The binder covers a mostly helical surface of the SCAN box domain-containing protein from Mytilus coruscus. Valine, proline, leucine and tyrosine side chains form a hydrophobic patch there, bordered by charged residues. The binder is a nanobody, and all three of its binding loops, CDR1 to CDR3, reach this surface.

Target sequence: MDMPKWMSELVEKGGSVTECLTLWNEIQATEREERAAARDLKRVEMEREICMRELEIKEKEIAAQQALGVAAPVTSKDQKYSKLPKFIEGQDLDVFLKSFEKLATLHKWAKSEWPVRIVPLLSGKALEAYSRLSDADGGNYDKIKDAILKRYELTAEAYWEKISVCYSGKRRVI

Starting nanobody: QVQLVESGGGLVQAGGSLRLSCAASGSISGIILMGWYRQAPGKQRELVAAILSAGVTFYADSVKGRFTLSRDNAKNTVYLQMNSLKPEDTAVYYCNVLKDTDYWGQGTQVTVSS

Backbone model:
Amino acid sequence: MDMPKWMSELVEKGGSVTECLTLWNEIQATEREERAAARDLKRVEMEREICMRELEIKEKEIAAQQALGVAAPVTSKDQKYSKLPKFIEGQDLDVFLKSFEKLATLHKWAKSEWPVRIVPLLSGKALEAYSRLSDADGGNYDKIKDAILKRYELTAEAYWEKISVCYSGKRRVI
Amino acid sequence: QVQLVESGGGLVQAGGSLRLSCAASGSISGIILMGWYRQAPGKQRELVAAILSAGVTFYADSVKGRFTLSRDNAKNTVYLQMNSLKPEDTAVYYCNVLKDTDYWGQGTQVTVSS
């Protein structure tokens, strides 16, 4: 309702009311888009945190039941609670991968299943990195993870390679 | 830019069989995953079976040993052979293809009567 001060000053200096309103509308639209994107990212991060917290609670409940020697027959299959949201741009990739690995481990998925479980959660640069793998590598979770990390330059291997070149840290790893 | 043509749904008695098919056409180079999801009324959509281009297959525990996913690479078609059907298999079955994004079929109803 009240014009911004900058717009009132432009009109007072002989600026076009139409051009000022057009510029103001463009600024408002951009701000709405930025706020919407920030809310979406915050929502997805909250959904991931809730998913991981629920898994921790379930893990503790199972441990407590085992300690009492009473097993409730609860089928904790992945279809029920595999609700890790898709990875979207702006999220921390390392946190996403660790969340997936915890989900997979707590649900006791065979490692051979991990590729078909994580690939639907990928998008953007992560999905592009996957698509460049050979068929042989695309069925191997460790190769998938390495390809994604390298695409985002977050790989520990790239970081350690730079450090190793500088300090010649040769290690024998068996 | 990927078109999916589903077929094979219908009504069948418990213990019977159905075969679903899904043919992908259009910009089909670089398909990463093909498979089937299902959604029963009042339930969340669940992955039933999928195959990566790498050849890795997945089956939900509820369908292992009864459902078989196969792929004809020349036709870019996947088939879901559903044997020993149970009333709890009643759902809308959706074909899914992952390439640059997810592509979905319109869904086909499978109804298993007791």

Numbering runs sequentially along each chain and follows no antibody scheme. All structures and effects on binding are computed estimates, untested by experiment. Every swap is in the nanobody, and each trial starts from the best design so far and is compared with it.

## Trial 1: Phe58 and Lys99

We put asparagine in place of Phe58 and arginine in place of Lys99. Phe58, in CDR2, rests on the target's Val116 and Arg117, while Lys99, in CDR3, only grazes its Leu127. With these swaps, the binder is expected to bind more tightly, and both are kept.

Asn58 retains both neighbors and adds a hydrogen bond to Arg117, whereas Arg99 stays peripheral. The new bond is a plausible cause, though the swaps are not tested separately.

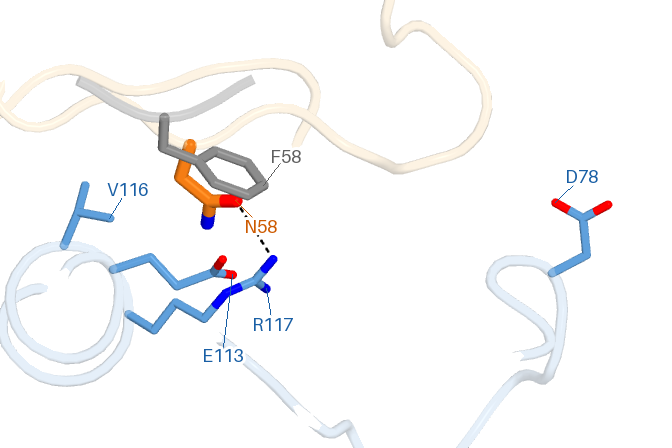
Asparagine (orange) in place of Phe58 (gray), with the target's Asp78, Glu113, Val116 and Arg117 in blue. The close-ups each come from a single predicted structure, whose polar contacts are dashed; the description keeps to bonds found in a majority of the models.

## Trial 2: Ile32, Ala54 and Asp102

Glutamate goes in place of Ile32, valine in place of Ala54 and leucine in place of Asp102. Ile32, in CDR1, lies against the target's Leu127, Tyr130 and Ser131; Ala54, in CDR2, meets its Asp135 and Gly138; and Asp102, in CDR3, forms a salt bridge with its Lys86. Predicted binding worsens sharply.

No reliable bound arrangement emerges. Burying a charge, crowding position 54 and losing the salt bridge could each contribute.

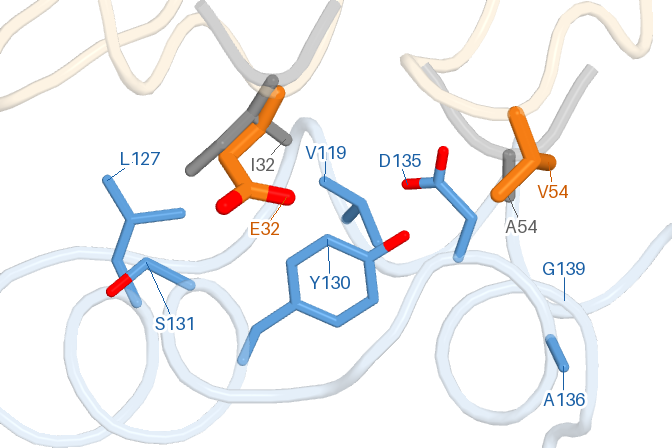
Valine in place of Ala54 and glutamate in place of Ile32, overlaid on the earlier pose near the target's Leu127, Tyr130 and Asp135.

## Trial 3: Ile32

Next comes leucine in place of Ile32, which contacts the target's Leu127, Tyr130 and Ser131. Computed affinity improves on the best design so far, and Leu32 is carried forward.

The neighbors are unchanged, so contacts alone do not explain the gain. Leucine branches farther from the backbone and may fit this surface more comfortably.

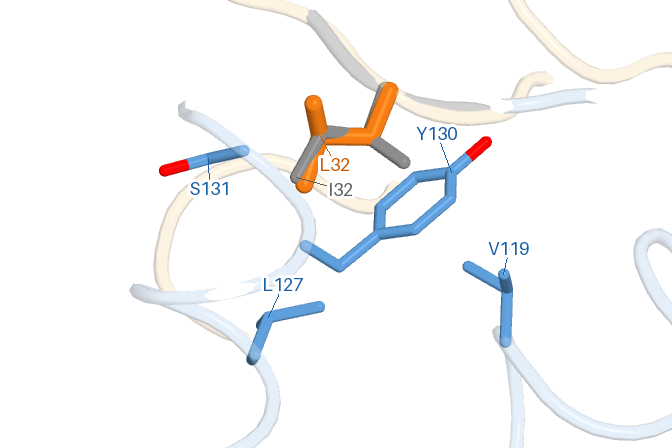
Leucine in place of Ile32, beside the target's Val119, Leu127, Tyr130 and Ser131.

## Trial 4: Ala54

Glycine in place of Ala54 removes a methyl group beside the target's Asp135 and Gly138. The binder is expected to bind about as tightly, and alanine stays.

Gly54 only brushes Asp135, which suggests that the methyl contributes little.

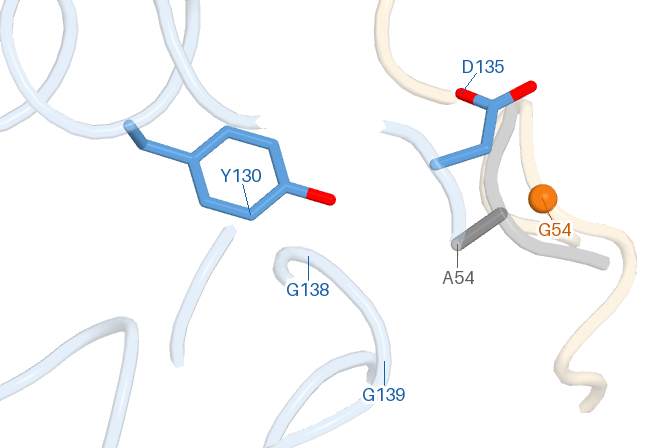
Glycine in place of Ala54, near the target's Asp135 and Gly138.

## Trial 5: Leu33, Ala54 and Asn58

We try methionine in place of Leu33, leucine in place of Ala54 and tryptophan in place of Asn58. On the target, Leu33 of CDR1 touches Pro120, Ala54 touches Asp135 and Gly138, and Asn58 touches Val116 and hydrogen-bonds to Arg117. Modeled binding becomes far weaker.

The variant cannot be placed with confidence. Added bulk at positions 54 and 58 may keep CDR2 from seating, but no swap can be singled out.

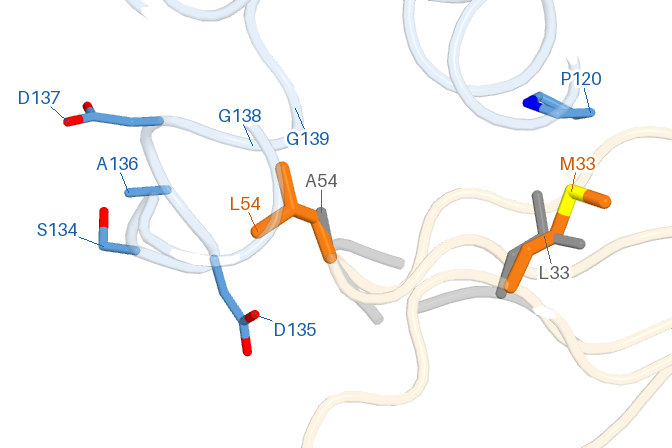
Leucine in place of Ala54 and methionine in place of Leu33, overlaid on the earlier pose near the target's Pro120, Asp135 and Gly138.

## Trial 6: Leu32, Ala54 and Asn58

Isoleucine returns in place of Leu32, with tryptophan in place of both Ala54 and Asn58. Leu32 covers the target's Leu127, Tyr130 and Ser131, Ala54 its Asp135 and Gly138, and Asn58 its Val116 and Arg117. Predicted affinity falls far below that of the best design so far.

The binding geometry is uncertain. Since earlier designs accommodate Ile32, the two large rings are the likelier obstacles.

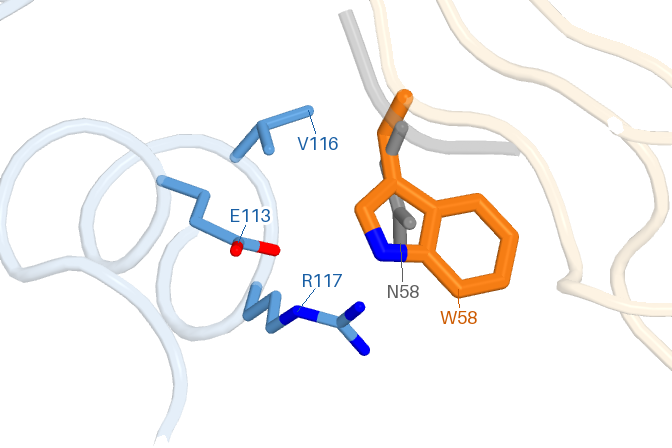
Tryptophan in place of Asn58, overlaid on the earlier pose near the target's Glu113, Val116 and Arg117.

## Trial 7: Leu52, Arg99 and Asp102

This trial has asparagine in place of Leu52, tryptophan in place of Arg99 and glutamate in place of Asp102. Leu52, in CDR2, sits on the target's Pro115, Val116 and Val119, Arg99 skims its Leu127, and Asp102 pairs with its Lys86. With these swaps, the binder is expected to bind much less tightly.

There are no dependable new contacts to read. A polar amide probably suits the hydrophobic patch poorly, although the other swaps may share responsibility.

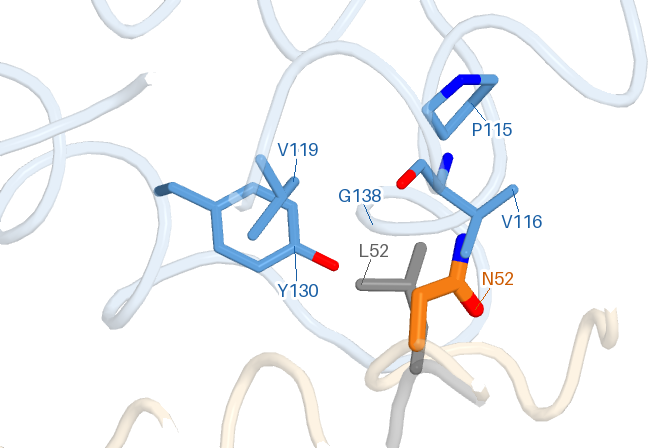
Asparagine in place of Leu52, overlaid on the earlier pose near the target's Pro115, Val116 and Val119.

## Trial 8: Asn58, Arg99 and Asp102

Lysine goes in place of Asn58, methionine in place of Arg99 and threonine in place of Asp102. The old residues respectively hydrogen-bond to the target's Arg117, graze its Leu127 and pair with its Lys86. Computed binding deteriorates greatly.

No convincing complex results. Lys58 may be repelled by Arg117, and neutral threonine cannot replace a salt bridge.

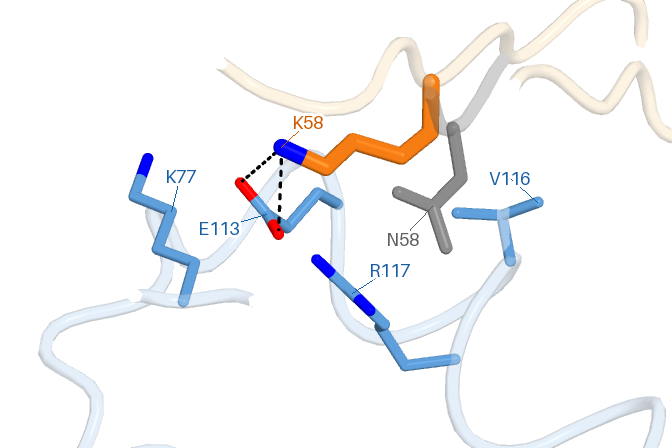
Lysine in place of Asn58, with the target's Lys77, Glu113, Val116 and Arg117.

## Trial 9: Val56

We put threonine in place of Val56, a CDR2 residue that now rests on the target's Val116. Predicted affinity declines from the best design so far.

Thr56 still touches Val116. The side chains have nearly the same shape, so the likely cost is a hydroxyl group giving up water to face a nonpolar surface.

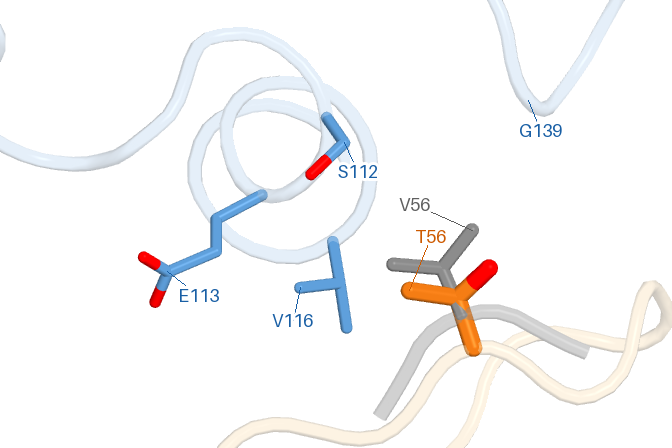
Threonine in place of Val56, near the target's Ser112, Val116 and Gly139.

## Trial 10: Arg99

Tyrosine goes in place of Arg99, which scarcely reaches the target's Leu127. The binder is expected to bind roughly as tightly, and arginine stays.

Tyr99 makes the same marginal contact, so this position probably contributes little to the interface.

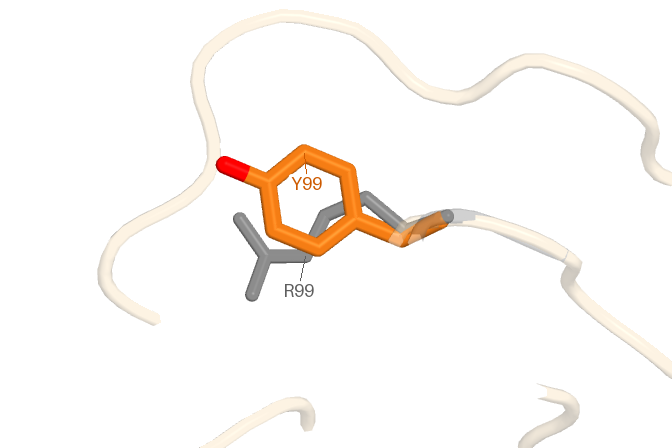
Tyrosine in place of Arg99, with no target residue near enough to draw.

## Trial 11: Ala50, Val56 and Thr57

Isoleucine goes in place of each of Ala50, Val56 and Thr57 in CDR2. Val56 lies against the target's Val116, which the other two only brush. Modeled binding improves, and all three swaps are kept.

Ile50 now presses on the target's Val116 and Pro120, and Ile56 spans its Pro115, Val116 and Gly139, while Ile57 remains marginal. Fuller coverage of the hydrophobic patch is the likely benefit, though no swap is isolated.

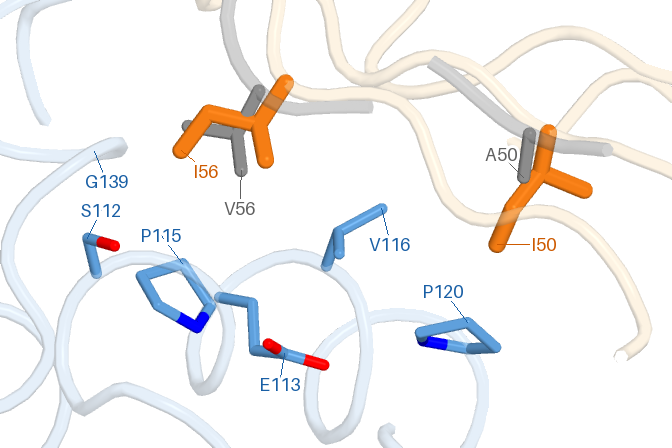
Isoleucine in place of Val56 and Ala50, near the target's Pro115, Val116, Pro120 and Gly139.

## Trial 12: Leu98

Next is tyrosine in place of Leu98, a CDR3 residue nestled against the target's Val119 and Leu127. Computed affinity drops steeply from the best design so far.

This swap alone leaves the model without a trustworthy complex. The site probably lacks room for a rigid ring, or a partner for its hydroxyl.

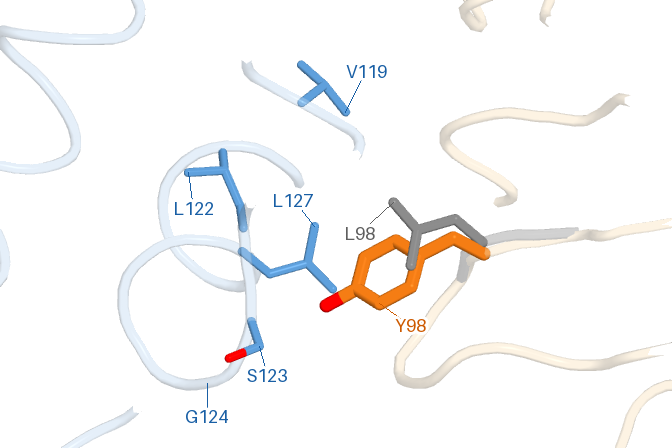
Tyrosine in place of Leu98, overlaid on the earlier pose near the target's Val119 and Leu127.

## Trial 13: Leu32 and Ser53

We try phenylalanine in place of Leu32 and aspartate in place of Ser53. Leu32 meets the target's Leu127, Tyr130 and Ser131, and Ser53, in CDR2, hydrogen-bonds to its Asp135. With this pair, the binder is expected to bind far less tightly.

Its placement is unreliable. Asp53 would bring a negative charge toward Asp135, and the ring may crowd position 32; either could account for the loss.

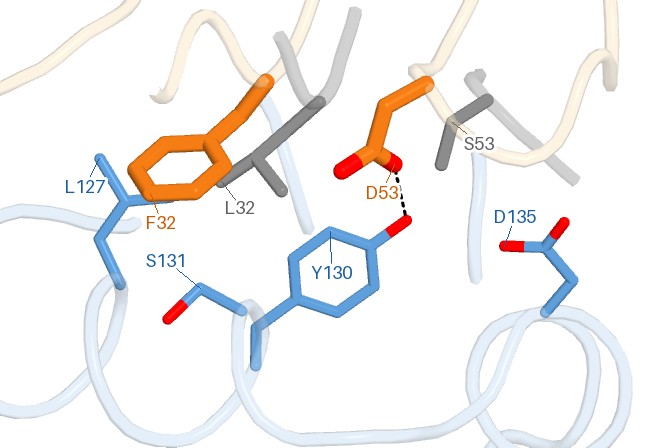
Phenylalanine in place of Leu32 and aspartate in place of Ser53, with the target's Leu127, Tyr130, Ser131 and Asp135.

## Trial 14: Leu33, Ile50 and Ser53

Phenylalanine goes in place of Leu33, aspartate in place of Ile50 and glycine in place of Ser53. Leu33 touches the target's Pro120, Ile50 covers its Val116 and Pro120, and Ser53 bonds to its Asp135. Predicted binding worsens severely.

The model settles on no clear arrangement. A charge on the hydrophobic patch is a plausible cause, alongside the larger ring and the missing serine hydroxyl.

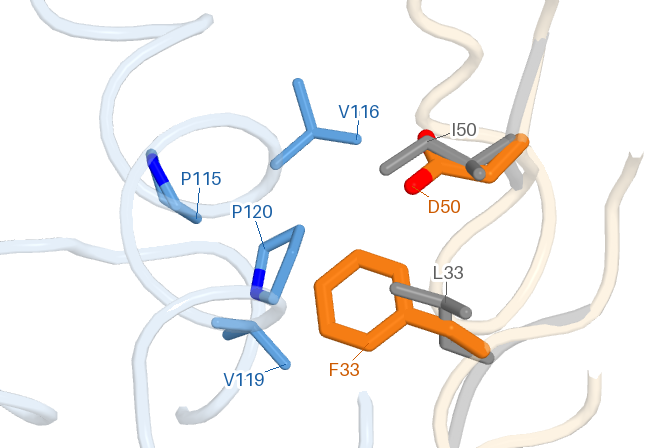
Phenylalanine in place of Leu33 and aspartate in place of Ile50, overlaid on the earlier pose near the target's Val116 and Pro120.

## Trial 15: Ser53

Here we put arginine in place of Ser53, the hydrogen-bond partner of the target's Asp135. Modeled affinity is about level with the best design so far, so serine stays.

Arg53 forms a salt bridge with Asp135 and a hydrogen bond to the backbone of the target's Ser131. The binder's Asp61 also gains contact with the target's Asp78. The cost of ordering and desolvating a long, charged side chain may cancel the new bonds.

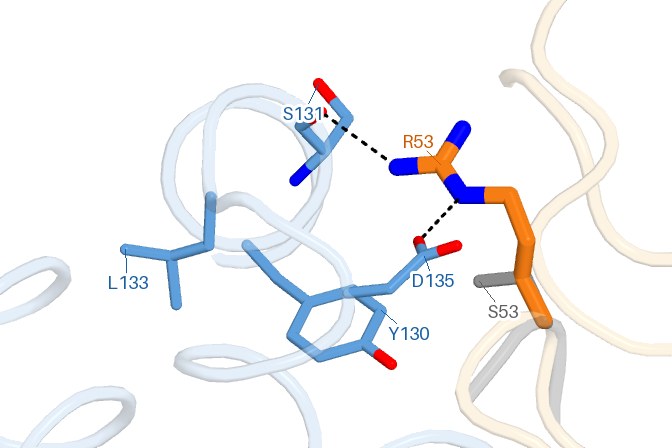
Arginine in place of Ser53, near the target's Ser131 and Asp135.

## Trial 16: Ile56, Leu98 and Arg99

This trial has methionine in place of Ile56, phenylalanine in place of Leu98 and tyrosine in place of Arg99. Ile56 covers the target's Pro115, Val116 and Gly139, Leu98 meets its Val119 and Leu127, and Arg99 skims Leu127. The binder is expected to bind much more weakly.

New contacts cannot be assigned reliably. Tyr99 is neutral alone, which points toward the other swaps. Crowding by Phe98 would agree with trial 12, but Met56 may also contribute.

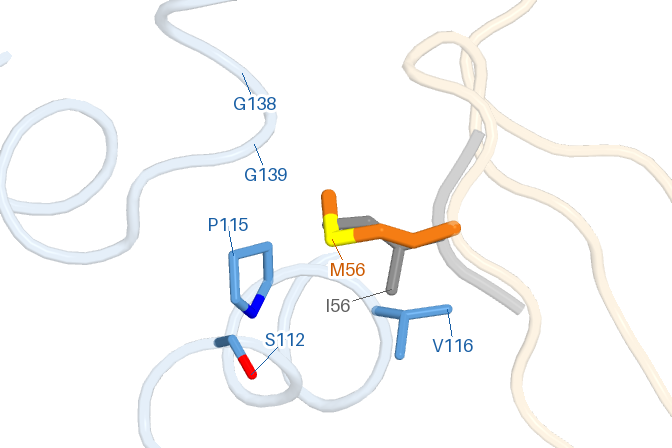
Methionine in place of Ile56, overlaid on the earlier pose near the target's Pro115, Val116 and Gly139.

## Trial 17: Ala54

Proline goes in place of Ala54, which now rests on the target's Asp135. Computed binding worsens.

Pro54 makes no consistent target contact. Ser53 loses its hydrogen bond to Asp135, and Ile56 leaves the target's Pro115 and Gly139, although Leu33 gains its Val119 and Leu52 its Tyr130. Proline's constrained backbone probably reshapes CDR2, disturbing its neighbors.

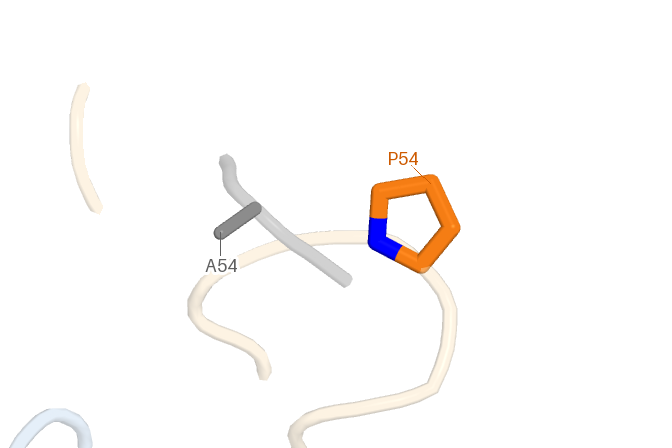
Proline in place of Ala54, with the old binder overlaid on the new pose and no target residue near enough to draw.

## What the target wants

The best design overall comes from trial 11 and is predicted to bind far better than the start. It carries Leu32, Ile50, Ile56, Ile57, Asn58 and Arg99, and its interface is modeled with confidence.

Final nanobody: QVQLVESGGGLVQAGGSLRLSCAASGSISGILLMGWYRQAPGKQRELVAIILSAGIINYADSVKGRFTLSRDNAKNTVYLQMNSLKPEDTAVYYCNVLRDTDYWGQGTQVTVSS

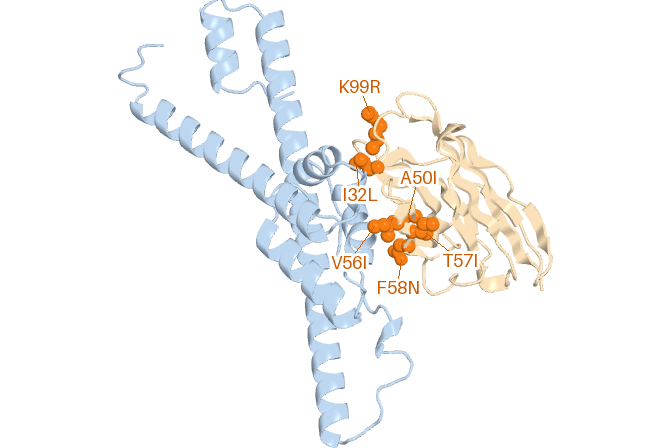
The final complex, with the target pale blue, the binder pale orange and side chains that differ from the start as orange spheres.

The predictions favor branched aliphatic side chains across the hydrophobic patch. The binder's Leu33, Ile50, Leu52 and Ile56 together cover the target's Pro115, Val116, Val119 and Pro120, while Leu32 and Leu98 meet around its Leu127.

At the rim, they favor complementary polar groups: Asn58 for the target's Arg117, serine or arginine at position 53 for its Asp135, and Asp102 for its Lys86, though positions 58 and 102 are never changed alone. Position 54 accepts alanine or glycine, and position 99 accepts arginine or tyrosine.

Single swaps argue against tyrosine at 98, threonine at 56 and proline at 54. Less certainly, since the evidence comes from combined swaps, the predictions also disfavor bulk at 54, tryptophan at 58, polar or charged groups on the hydrophobic patch, and new charges that face like charges on the target.